Minibinder designs against a Bacteroidota DUF4180 domain

The binder covered a broad surface of a DUF4180 domain-containing protein from Bacteroidota, taking in several strands, the neighbouring helices and the tail of the sequence shown. The starting design was a strand-rich minibinder of 94 residues. All structures and rankings here are predictions, untested by experiment.

Target sequence: MKIEAHNINDTNIAEVISEANVINKVEDGIDLLGNLYYQGFDRIIIYEKNITPVFFDLKTGIAGEILQKFSNYRVQLAIVGDFSKYNSKSLNNFIY

Starting binder sequence: QKILIVSLDEEDEEYEIEEEDEDEDGEKITISAKVFKENGIVIILITAKIGKKKKYFLLFSNPDEELEFFLPFKDEDGKIVVEIEAKLKKKKKQ

In silico complex, binder last:
């Protein structure tokens, strides 16, 4: 796993570059958050290909638990990728 | 690098916005955003298109939080060619 750091308008962004999954369960997201927060990052970018598909099924609660911790730390999350394969009506209607 | 600002006001459960600009080479830049809620989570889906290249950014927020995220749009060489400011204001009139 590699972290590419960006500083844009006084925000410190950690872009996570990986060949393997970075988030497979809630604890993985919390551990990543704590590590990057300690390093001074307040924005985290993760790629969709590195996240377990069940994260995007919001009824599983995985995203909600992780995002609650992000909120507690004042760290914001962005995910980059192709979301057309997920079975969320809201996501599918936006992307097609 | 060019910064495009997308500001989203959340007054309803669903909202769309589209902004256009040009990069240094004269290529059209289109940024659209959709804000909606699912399972108590505010979801922001940003579609950024520069020329024929398209990227998607998915942002998540709790309902009571403001969001501000500068998103790097990279080309095939990994160079940032556009920085997108995603901003969400959560407060209704109080």
């Amino acid at each position: 796993m590699k972290i590419e750091a960006h500083n844009i308008n006084d925000t410190n962004i950690a872009e996570v570059i990986s060949e393997a999954n970075v988030i497979n369960k809630v604890e993985d997201g919390i551990d990543l958050l704590g590590n990057l927060y300690y390093q001074g990052f307040d924005r985290i970018i993760i790629y969709e290909k590195n996240i377990t598909p069940v994260f995007f099924d919001l009824k599983t609660g995985i995203a909600g638990e992780i995002l609650q911790k992000f909120s507690n730390y004042r760290v914001q999350l962005a995910i980059v990728g192709d979301f057309s394969k997920y079975n969320s009506k809201s996501l599918n209607n936006f992307i097609y | 690098q060019k910064i495009l600002i997308v500001s989203l006001d959340e007054e309803d459960e669903e909202y769309e916005i589209e902004e256009e600009d040009e990069d240094e080479d004269g290529e059209k830049i289109t940024i659209s955003a959709k804000v909606f809620k699912e399972n108590g989570i505010v979801i922001i889906l940003i579609t950024a298109k520069i020329g024929k290249k398209k990227k998607y950014f998915l942002l998540f927020s709790n309902p009571d939080e403001e969001l501000e995220f500068f998103l790097p749009f990279k080309d095939e060489d990994g160079k940032i060619v556009v920085e997108i400011e995603a901003k969400l204001k959560k407060k209704k009139k109080q």

Each design was made from the incumbent, meaning the best design up to that point, and compared with it.

The first mutation was F60L, in the binder's fifth strand, where Phe60 had rested against the target's Phe55, Leu67 and Ile79. The design outperformed the start in silico and became the incumbent. Leu60 kept Phe55 and Leu67 but gave up Ile79, while binder Ile41 reached the target's Ala63 and nearby hydrogen bonds shifted. A smaller, still hydrophobic side chain may have let the binder settle more comfortably against these helices.

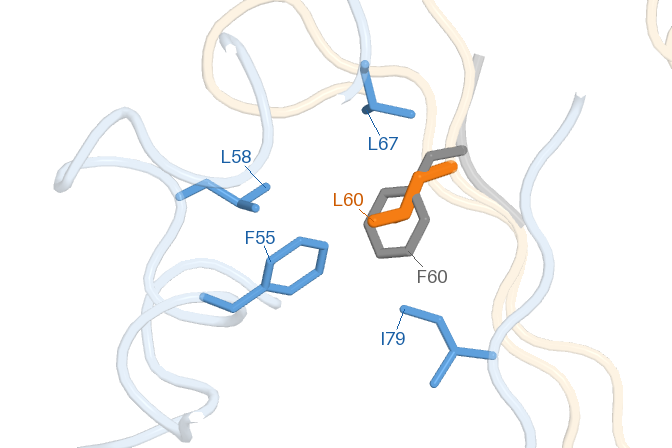
F60L beside the target's Phe55, Leu67 and Ile79, with the old side chain in gray, the new one in orange and target residues in blue. Throughout, dashed lines are the polar contacts of just the one model drawn; a bond that most other predictions lack is treated as absent in the text.

Next came I43V+F70Y. In the binder's fourth strand, Ile43 had touched the target's Leu58, and in its sixth, Phe70 had touched Ile8 and Asn9. The prediction was essentially level, so the incumbent stayed. The shorter valine only grazed Leu58, while the tyrosine added Thr11 and a hydrogen bond to Asn9. These effects may have cancelled, or neither may have mattered much.

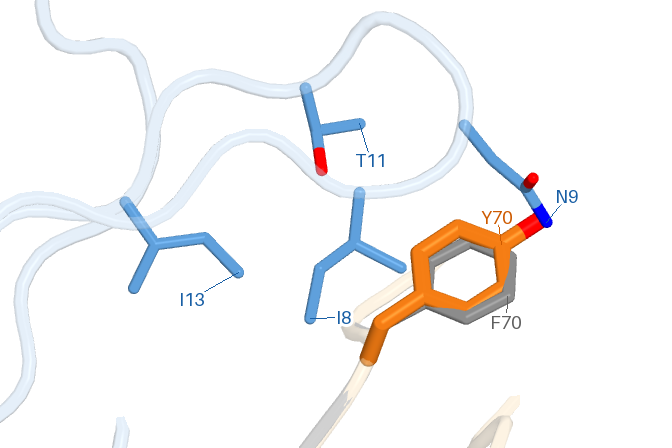
F70Y with the target's Ile8, Asn9, Thr11 and Ile13.

S32K+N39E changed a third-strand serine that had no lasting contact and a loop asparagine lying against the target's Leu58 and Lys59. The modelled interaction got stronger, and both mutations were carried forward. Lys32 reached the target's Phe94, and Glu39 kept the asparagine's partners. A negative charge beside Lys59 is plausibly favourable, although no salt bridge appeared and neither mutation was tested alone.

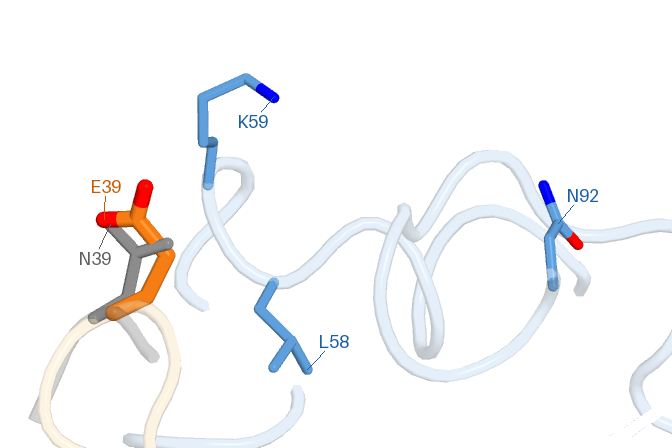
N39E with the target's Leu58, Lys59 and Asn92.

F69I replaced a sixth-strand phenylalanine that had spread across the target's Arg43, Ile45, Gln76, Leu77 and Ala78. This design ranked lower. Ile69 held only Arg43 and Ala78, suggesting that a short side chain branched near the backbone could not cover this stretch of sheet.

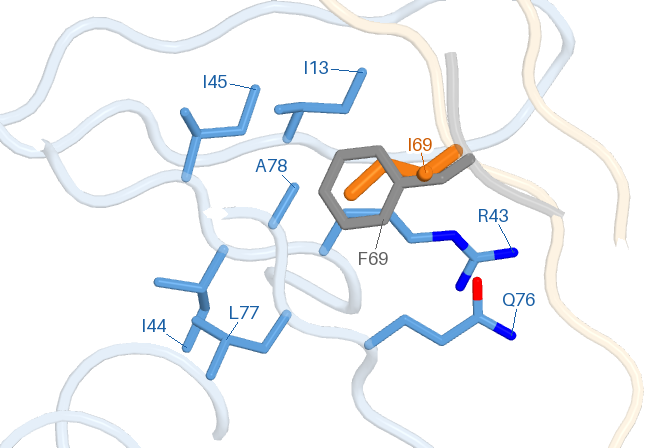
F69I with the target's Arg43, Ile45, Gln76, Leu77 and Ala78.

F69M+P72I changed the same phenylalanine along with binder Pro72, which had touched the target's Ile45. The pair came out ahead in the prediction and became the incumbent. Met69 kept all the ring's partners except Ile45, which Ile72 covered while also reaching His6 and Ile8. Binder Ile3 now met Ile8, and binder Phe70 moved from Asn9 to Thr11 and Ile13. The flexible methionine probably preserved reach while the isoleucine widened the hydrophobic patch, but their shares could not be separated.

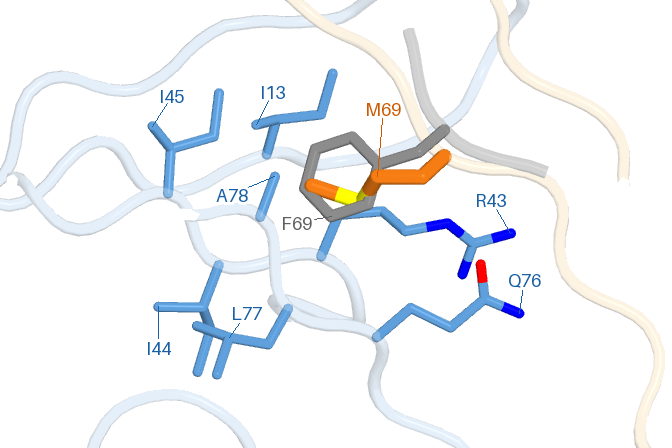
F69M with the target's Arg43, Ile45, Gln76, Leu77 and Ala78.

Y56K+E68T altered two binder strand residues that made main-chain hydrogen bonds. Tyr56 bonded to the target's Gly81 and leaned on Phe83, and Glu68 bonded to Arg43 and Gln76. The design underperformed by a wide margin in silico. Lys56 and Thr68 kept all those contacts, though binder Ile3 lost Ile8. Since main-chain bonds can survive a substitution, the cost may have come from giving up an aromatic ring beside Phe83 and a negative charge near Arg43.

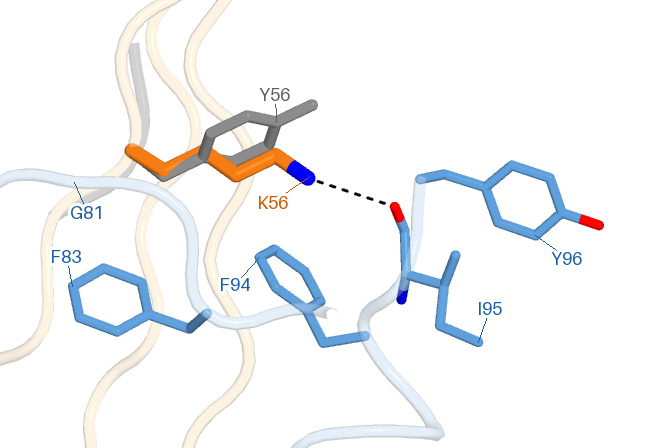
Y56K with the target's Gly81, Phe83 and Phe94.

In E22V+Y56K, the same mutation of the tyrosine beside the target's Gly81 and Phe83 was paired with one at binder Glu22, a second-strand residue with no regular target partner. The design came out behind in the prediction. Val22 also stayed clear of the target, and Lys56 again kept the tyrosine's partners. The lysine was the likelier cause, though an effect of valine on the binder's own fold could not be excluded.

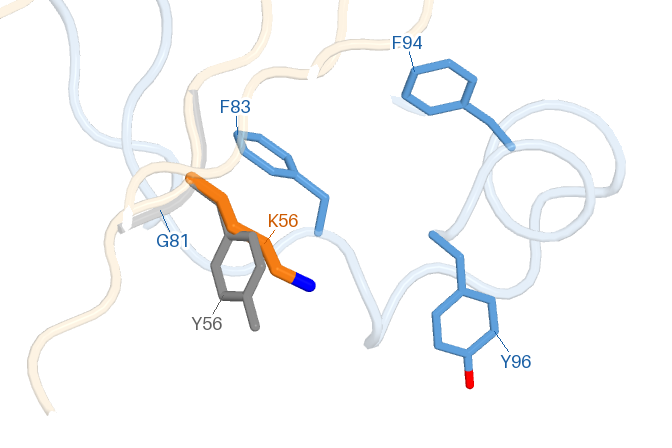
Y56K beside the target's Gly81, Phe83, Phe94 and Tyr96.

L45N+N62Q changed a fourth-strand leucine in contact with the target's Phe94 and a loop asparagine that only brushed Leu67, Gln68 and Ser71. The modelled interaction got weaker. Asn45 left Phe94 and hydrogen-bonded to the backbone of the target's Ser90 and Asn92, while Gln62 lay against Leu67 and bonded to Gln68. Binder Ile43, Leu58 and Met69 each lost some packing. The new polar bonds apparently did not repay the lost hydrophobic contact.

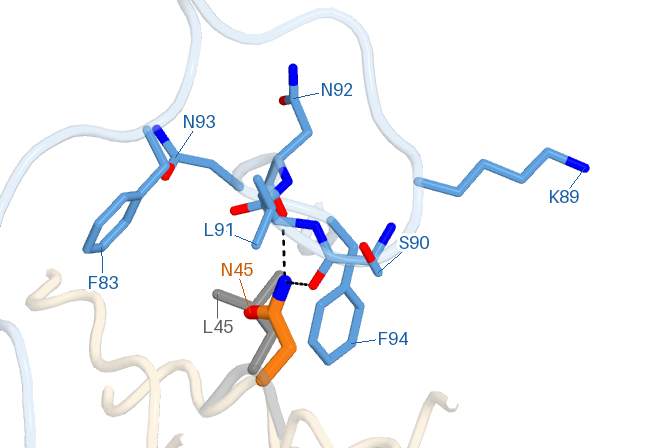
L45N with the target's Ser90, Asn92 and Phe94.

I43T+L59Q put polar residues into the binder's fourth and fifth strands, where Ile43 had touched the target's Leu58 and Phe94, and Leu59 had touched Ala78. The design ranked far lower. The binder could not be placed reliably on the target, so there were no new contacts to interpret. Burying polar groups against hydrophobic partners was a likely cost, and either mutation could have been responsible.

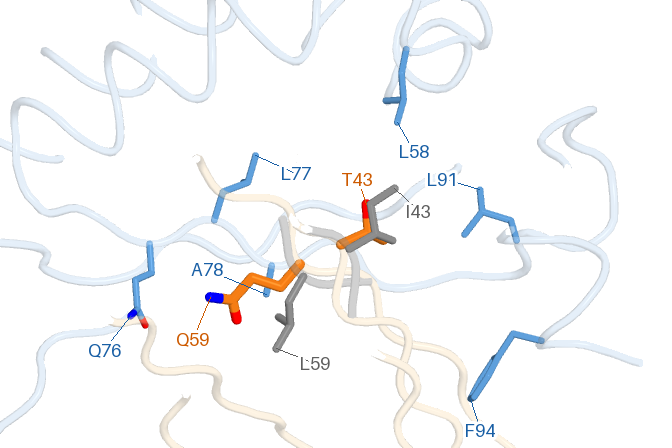
L59Q and I43T with the target's Leu58, Ala78 and Phe94.

T47D replaced a fourth-strand threonine that had only skimmed the target's Phe94 and Tyr96. The modelled interaction became much weaker. Asp47 sat against Phe94, and binder Ile3 lost the target's Ile8. A carboxylate beside an aromatic ring may have been poorly solvated, and aspartate also suits strands less well than threonine.

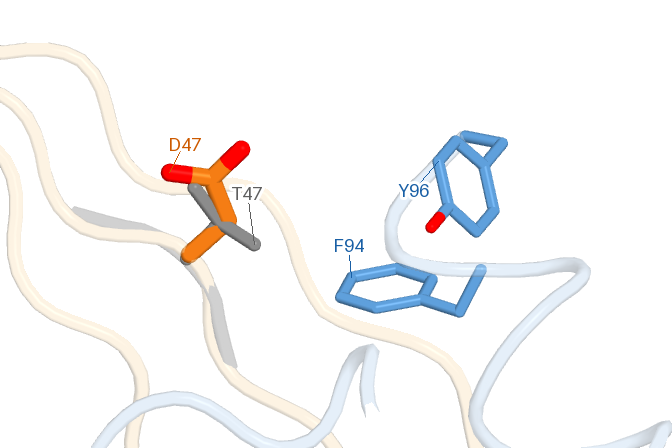
T47D with the target's Phe94 and Tyr96.

K54I changed a fifth-strand lysine that had no consistent contact with the target. The design ranked about level with the incumbent and was not kept. Ile54 reached the target's Tyr96, as did binder Lys32 and Thr47. Extra contact at the very end of the target chain seemed to be worth little.

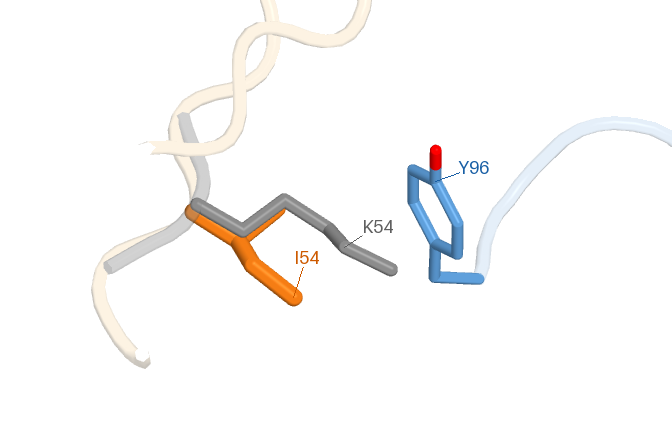
K54I with the target's Tyr96.

E16D+I41F combined a mutation of binder Glu16, in the second strand without a settled target partner, with one of fourth-strand Ile41, which touched the target's Leu67. It fell far behind in the prediction. Asp16 likewise had no partner. Phe41 met Gly64 as well as Leu67, and binder Ile43 lost the target's Leu58. The ring may have been too bulky against this helix, although the aspartate could also have unsettled its strand.

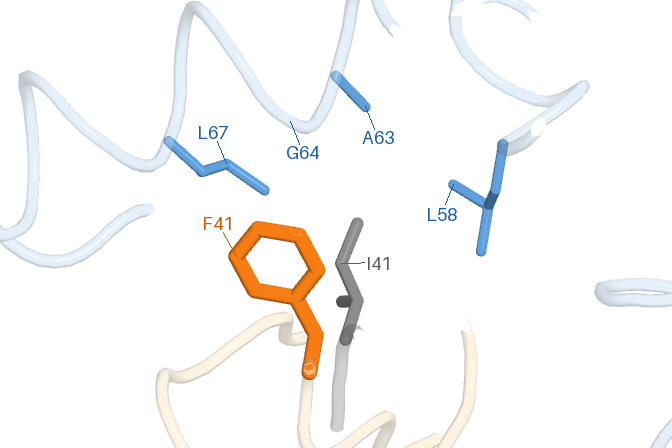
I41F with the target's Leu58, Ala63, Gly64 and Leu67.

E83T+E85K removed two acidic residues from the binder's seventh strand, where Glu83 touched the target's Ile8 and Glu85 grazed Asn9. The design underperformed in silico. Thr83 and Lys85 made the same contacts, so these did not explain the result. Indirect effects were possible, as binder Ile3 lost the target's Ile8 and binder Met69 lost Leu77.

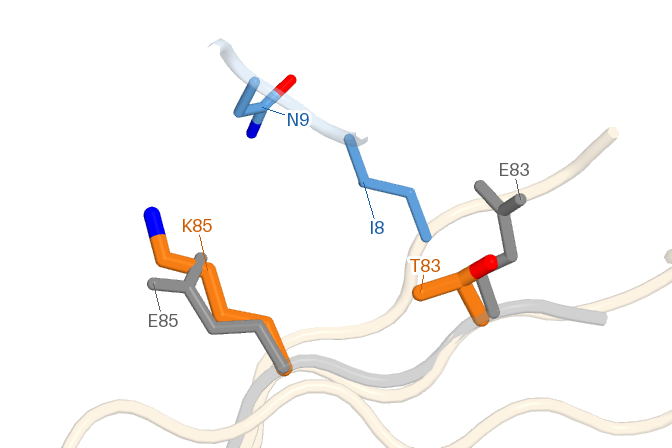
E83T and E85K with the target's Ile8 and Asn9.

F70Y was then tried alone, with binder Phe70 now resting on the target's Ile8, Thr11 and Ile13. The modelled interaction was practically unchanged, and the incumbent stayed. Tyr70 kept those partners and added Asn9. In keeping with the earlier paired design, the site appeared to accept either ring and gain little from a hydroxyl.

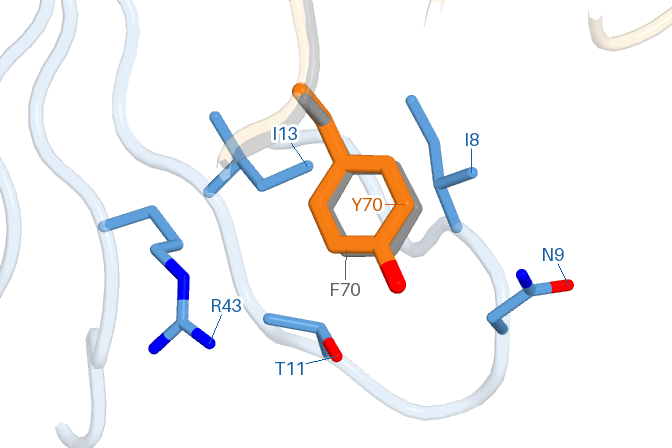
F70Y with the target's Ile8, Asn9, Thr11 and Ile13.

Y56K was also tested by itself, replacing the binder tyrosine that bonded to the target's Gly81 and lay on Phe83. It ranked lower. Lys56 retained both contacts, and binder Glu38 gained hydrogen bonds to the target's Ser90. This isolated a cost for the lysine, probably because a flexible, charged chain covered Phe83 less well than a ring.

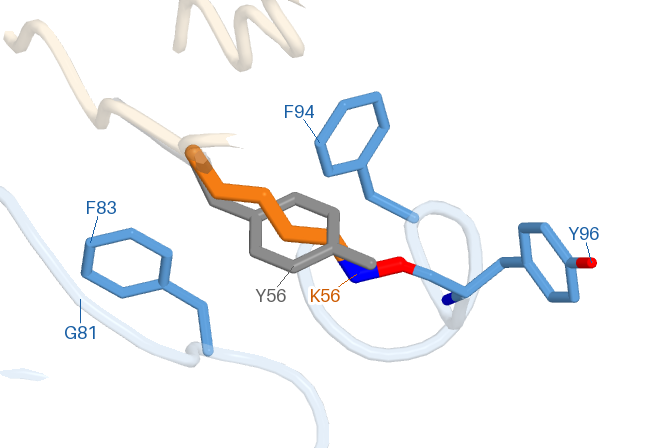
Y56K with the target's Gly81, Phe83, Phe94 and Tyr96.

I3E+E68W changed the binder's loop isoleucine, which touched the target's Ile8, and the glutamate that made main-chain bonds with Arg43 and Gln76. The design underperformed heavily in silico. Glu3 drifted out of contact, while Trp68 kept the main-chain bonds. Binder Leu58 lost the target's Ile79, and binder Met69 lost Leu77. The missing hydrophobic contact at Ile8 and the missing charge near Arg43 could both have contributed.

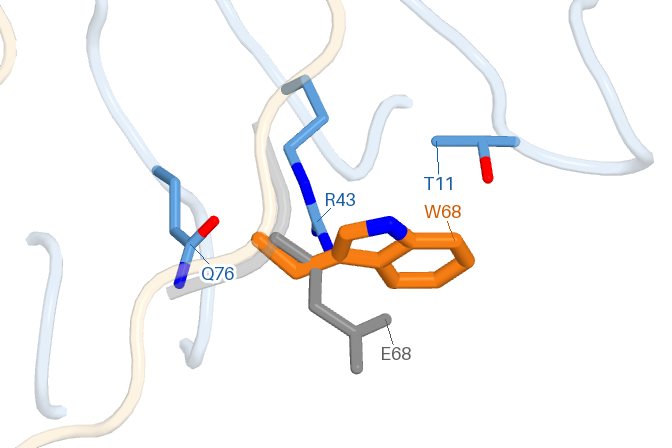
E68W with the target's Thr11, Arg43 and Gln76.

M69F+E83K restored the original ring in place of the binder methionine that spanned the target's Arg43, Gln76, Leu77 and Ala78, and reversed the charge of binder Glu83 beside Ile8. It came out behind in the prediction. Phe69 added Ile44 and Ile45, and Lys83 still touched Ile8, but binder Ile3, Leu58 and Phe70 lost contacts. The ring may have crowded a region now shared with binder Ile72, though the charge reversal was also a candidate.

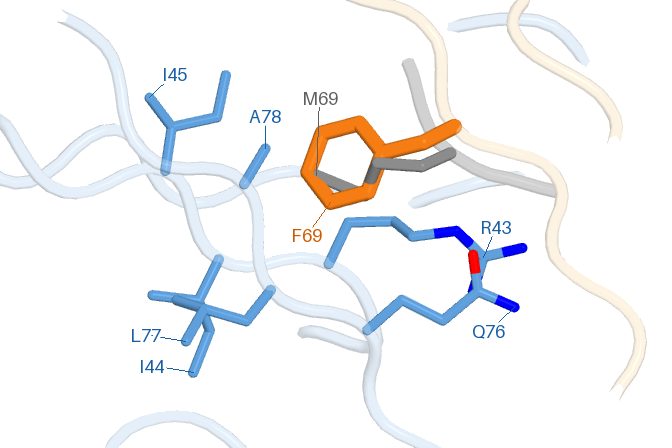
M69F with the target's Arg43, Ile44, Ile45, Gln76, Leu77 and Ala78.

E68T on its own replaced the binder glutamate bonded through the main chain to the target's Arg43 and Gln76. The modelled interaction weakened. Thr68 kept those bonds, but binder Ile3 lost the target's Ile8. Every design lacking Glu68 had ranked lower, which would fit a useful attraction to Arg43, although no salt bridge was seen. With Y56K also costly alone, both mutations probably fed their large combined drop.

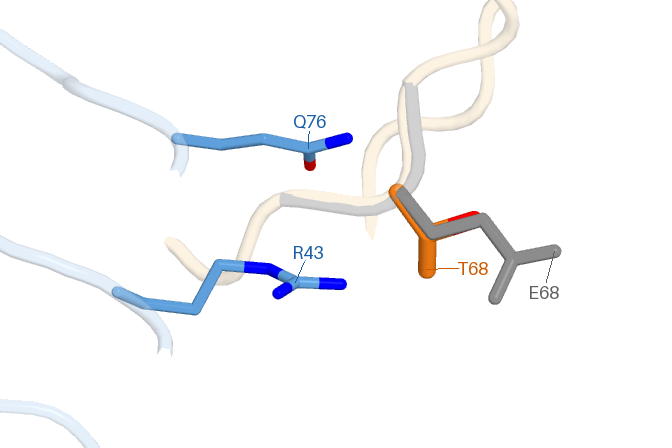
E68T with the target's Arg43 and Gln76.

S61F put a large ring in place of a fifth-strand serine that only brushed the target's Leu67. The design ranked lower. Phe61 touched Leu67 just as lightly, and binder Leu58 lost the target's Ile79. The added bulk found no new partner and may have disturbed the neighbouring packing.

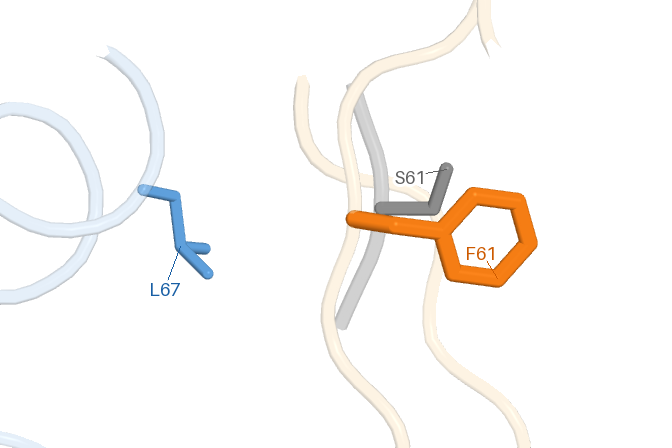
S61F with the target's Leu67.

The best design overall was the one formed when F69M+P72I joined F60L and S32K+N39E. It ranked far higher than the start, and its interface was predicted with confidence.

Final binder sequence: QKILIVSLDEEDEEYEIEEEDEDEDGEKITIKAKVFKEEGIVIILITAKIGKKKKYFLLLSNPDEELEMFLIFKDEDGKIVVEIEAKLKKKKKQ

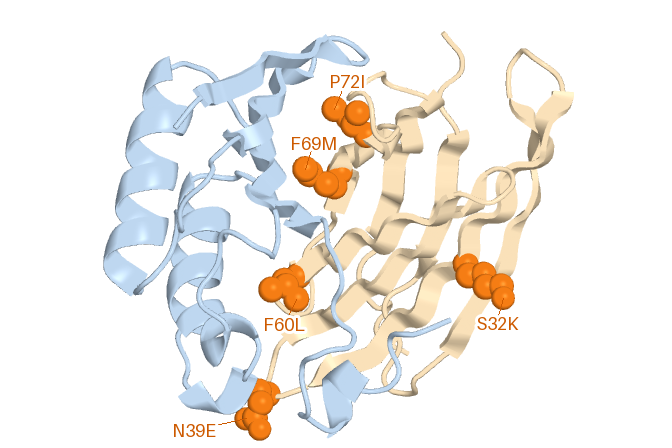
The final complex, with the target in pale blue, the binder in pale orange and the side chains that differ from the start as orange spheres.

The predictions favoured a binder anchored by main-chain hydrogen bonds, from its Tyr56 and Leu58 to the target's Gly81 and Ile79, and from its Glu68 to Arg43 and Gln76. Side chains mattered at the anchors that were varied, with tyrosine preferred over lysine at 56 and glutamate over threonine at 68.

Around these anchors, the predictions favoured hydrophobic side chains of moderate size. The binder's Leu60 and Ile41 suited the target's Phe55 and Leu67 patch, its Ile43 and Leu45 covered Phe94, and its Leu59 covered Ala78. On the target's sheet, the preferred combination was a long, flexible Met69 with Ile72 reaching His6, Ile8 and Ile45, beside either phenylalanine or tyrosine at binder position 70. The best design also placed its Glu39 by the target's Lys59 and kept salt bridges from its Lys74 to Glu4 and Glu15, though neither feature was tested in isolation.

The predictions disfavoured aspartate at binder position 47, phenylalanine at 61 and isoleucine at 69. On the less certain evidence of paired mutations, they also argued against polar replacements at 3, 43, 45 and 59, a ring at 41, and removing the acidic residues at 83 and 85. Extra contacts with the target's Asn9 or Tyr96 brought no predicted gain.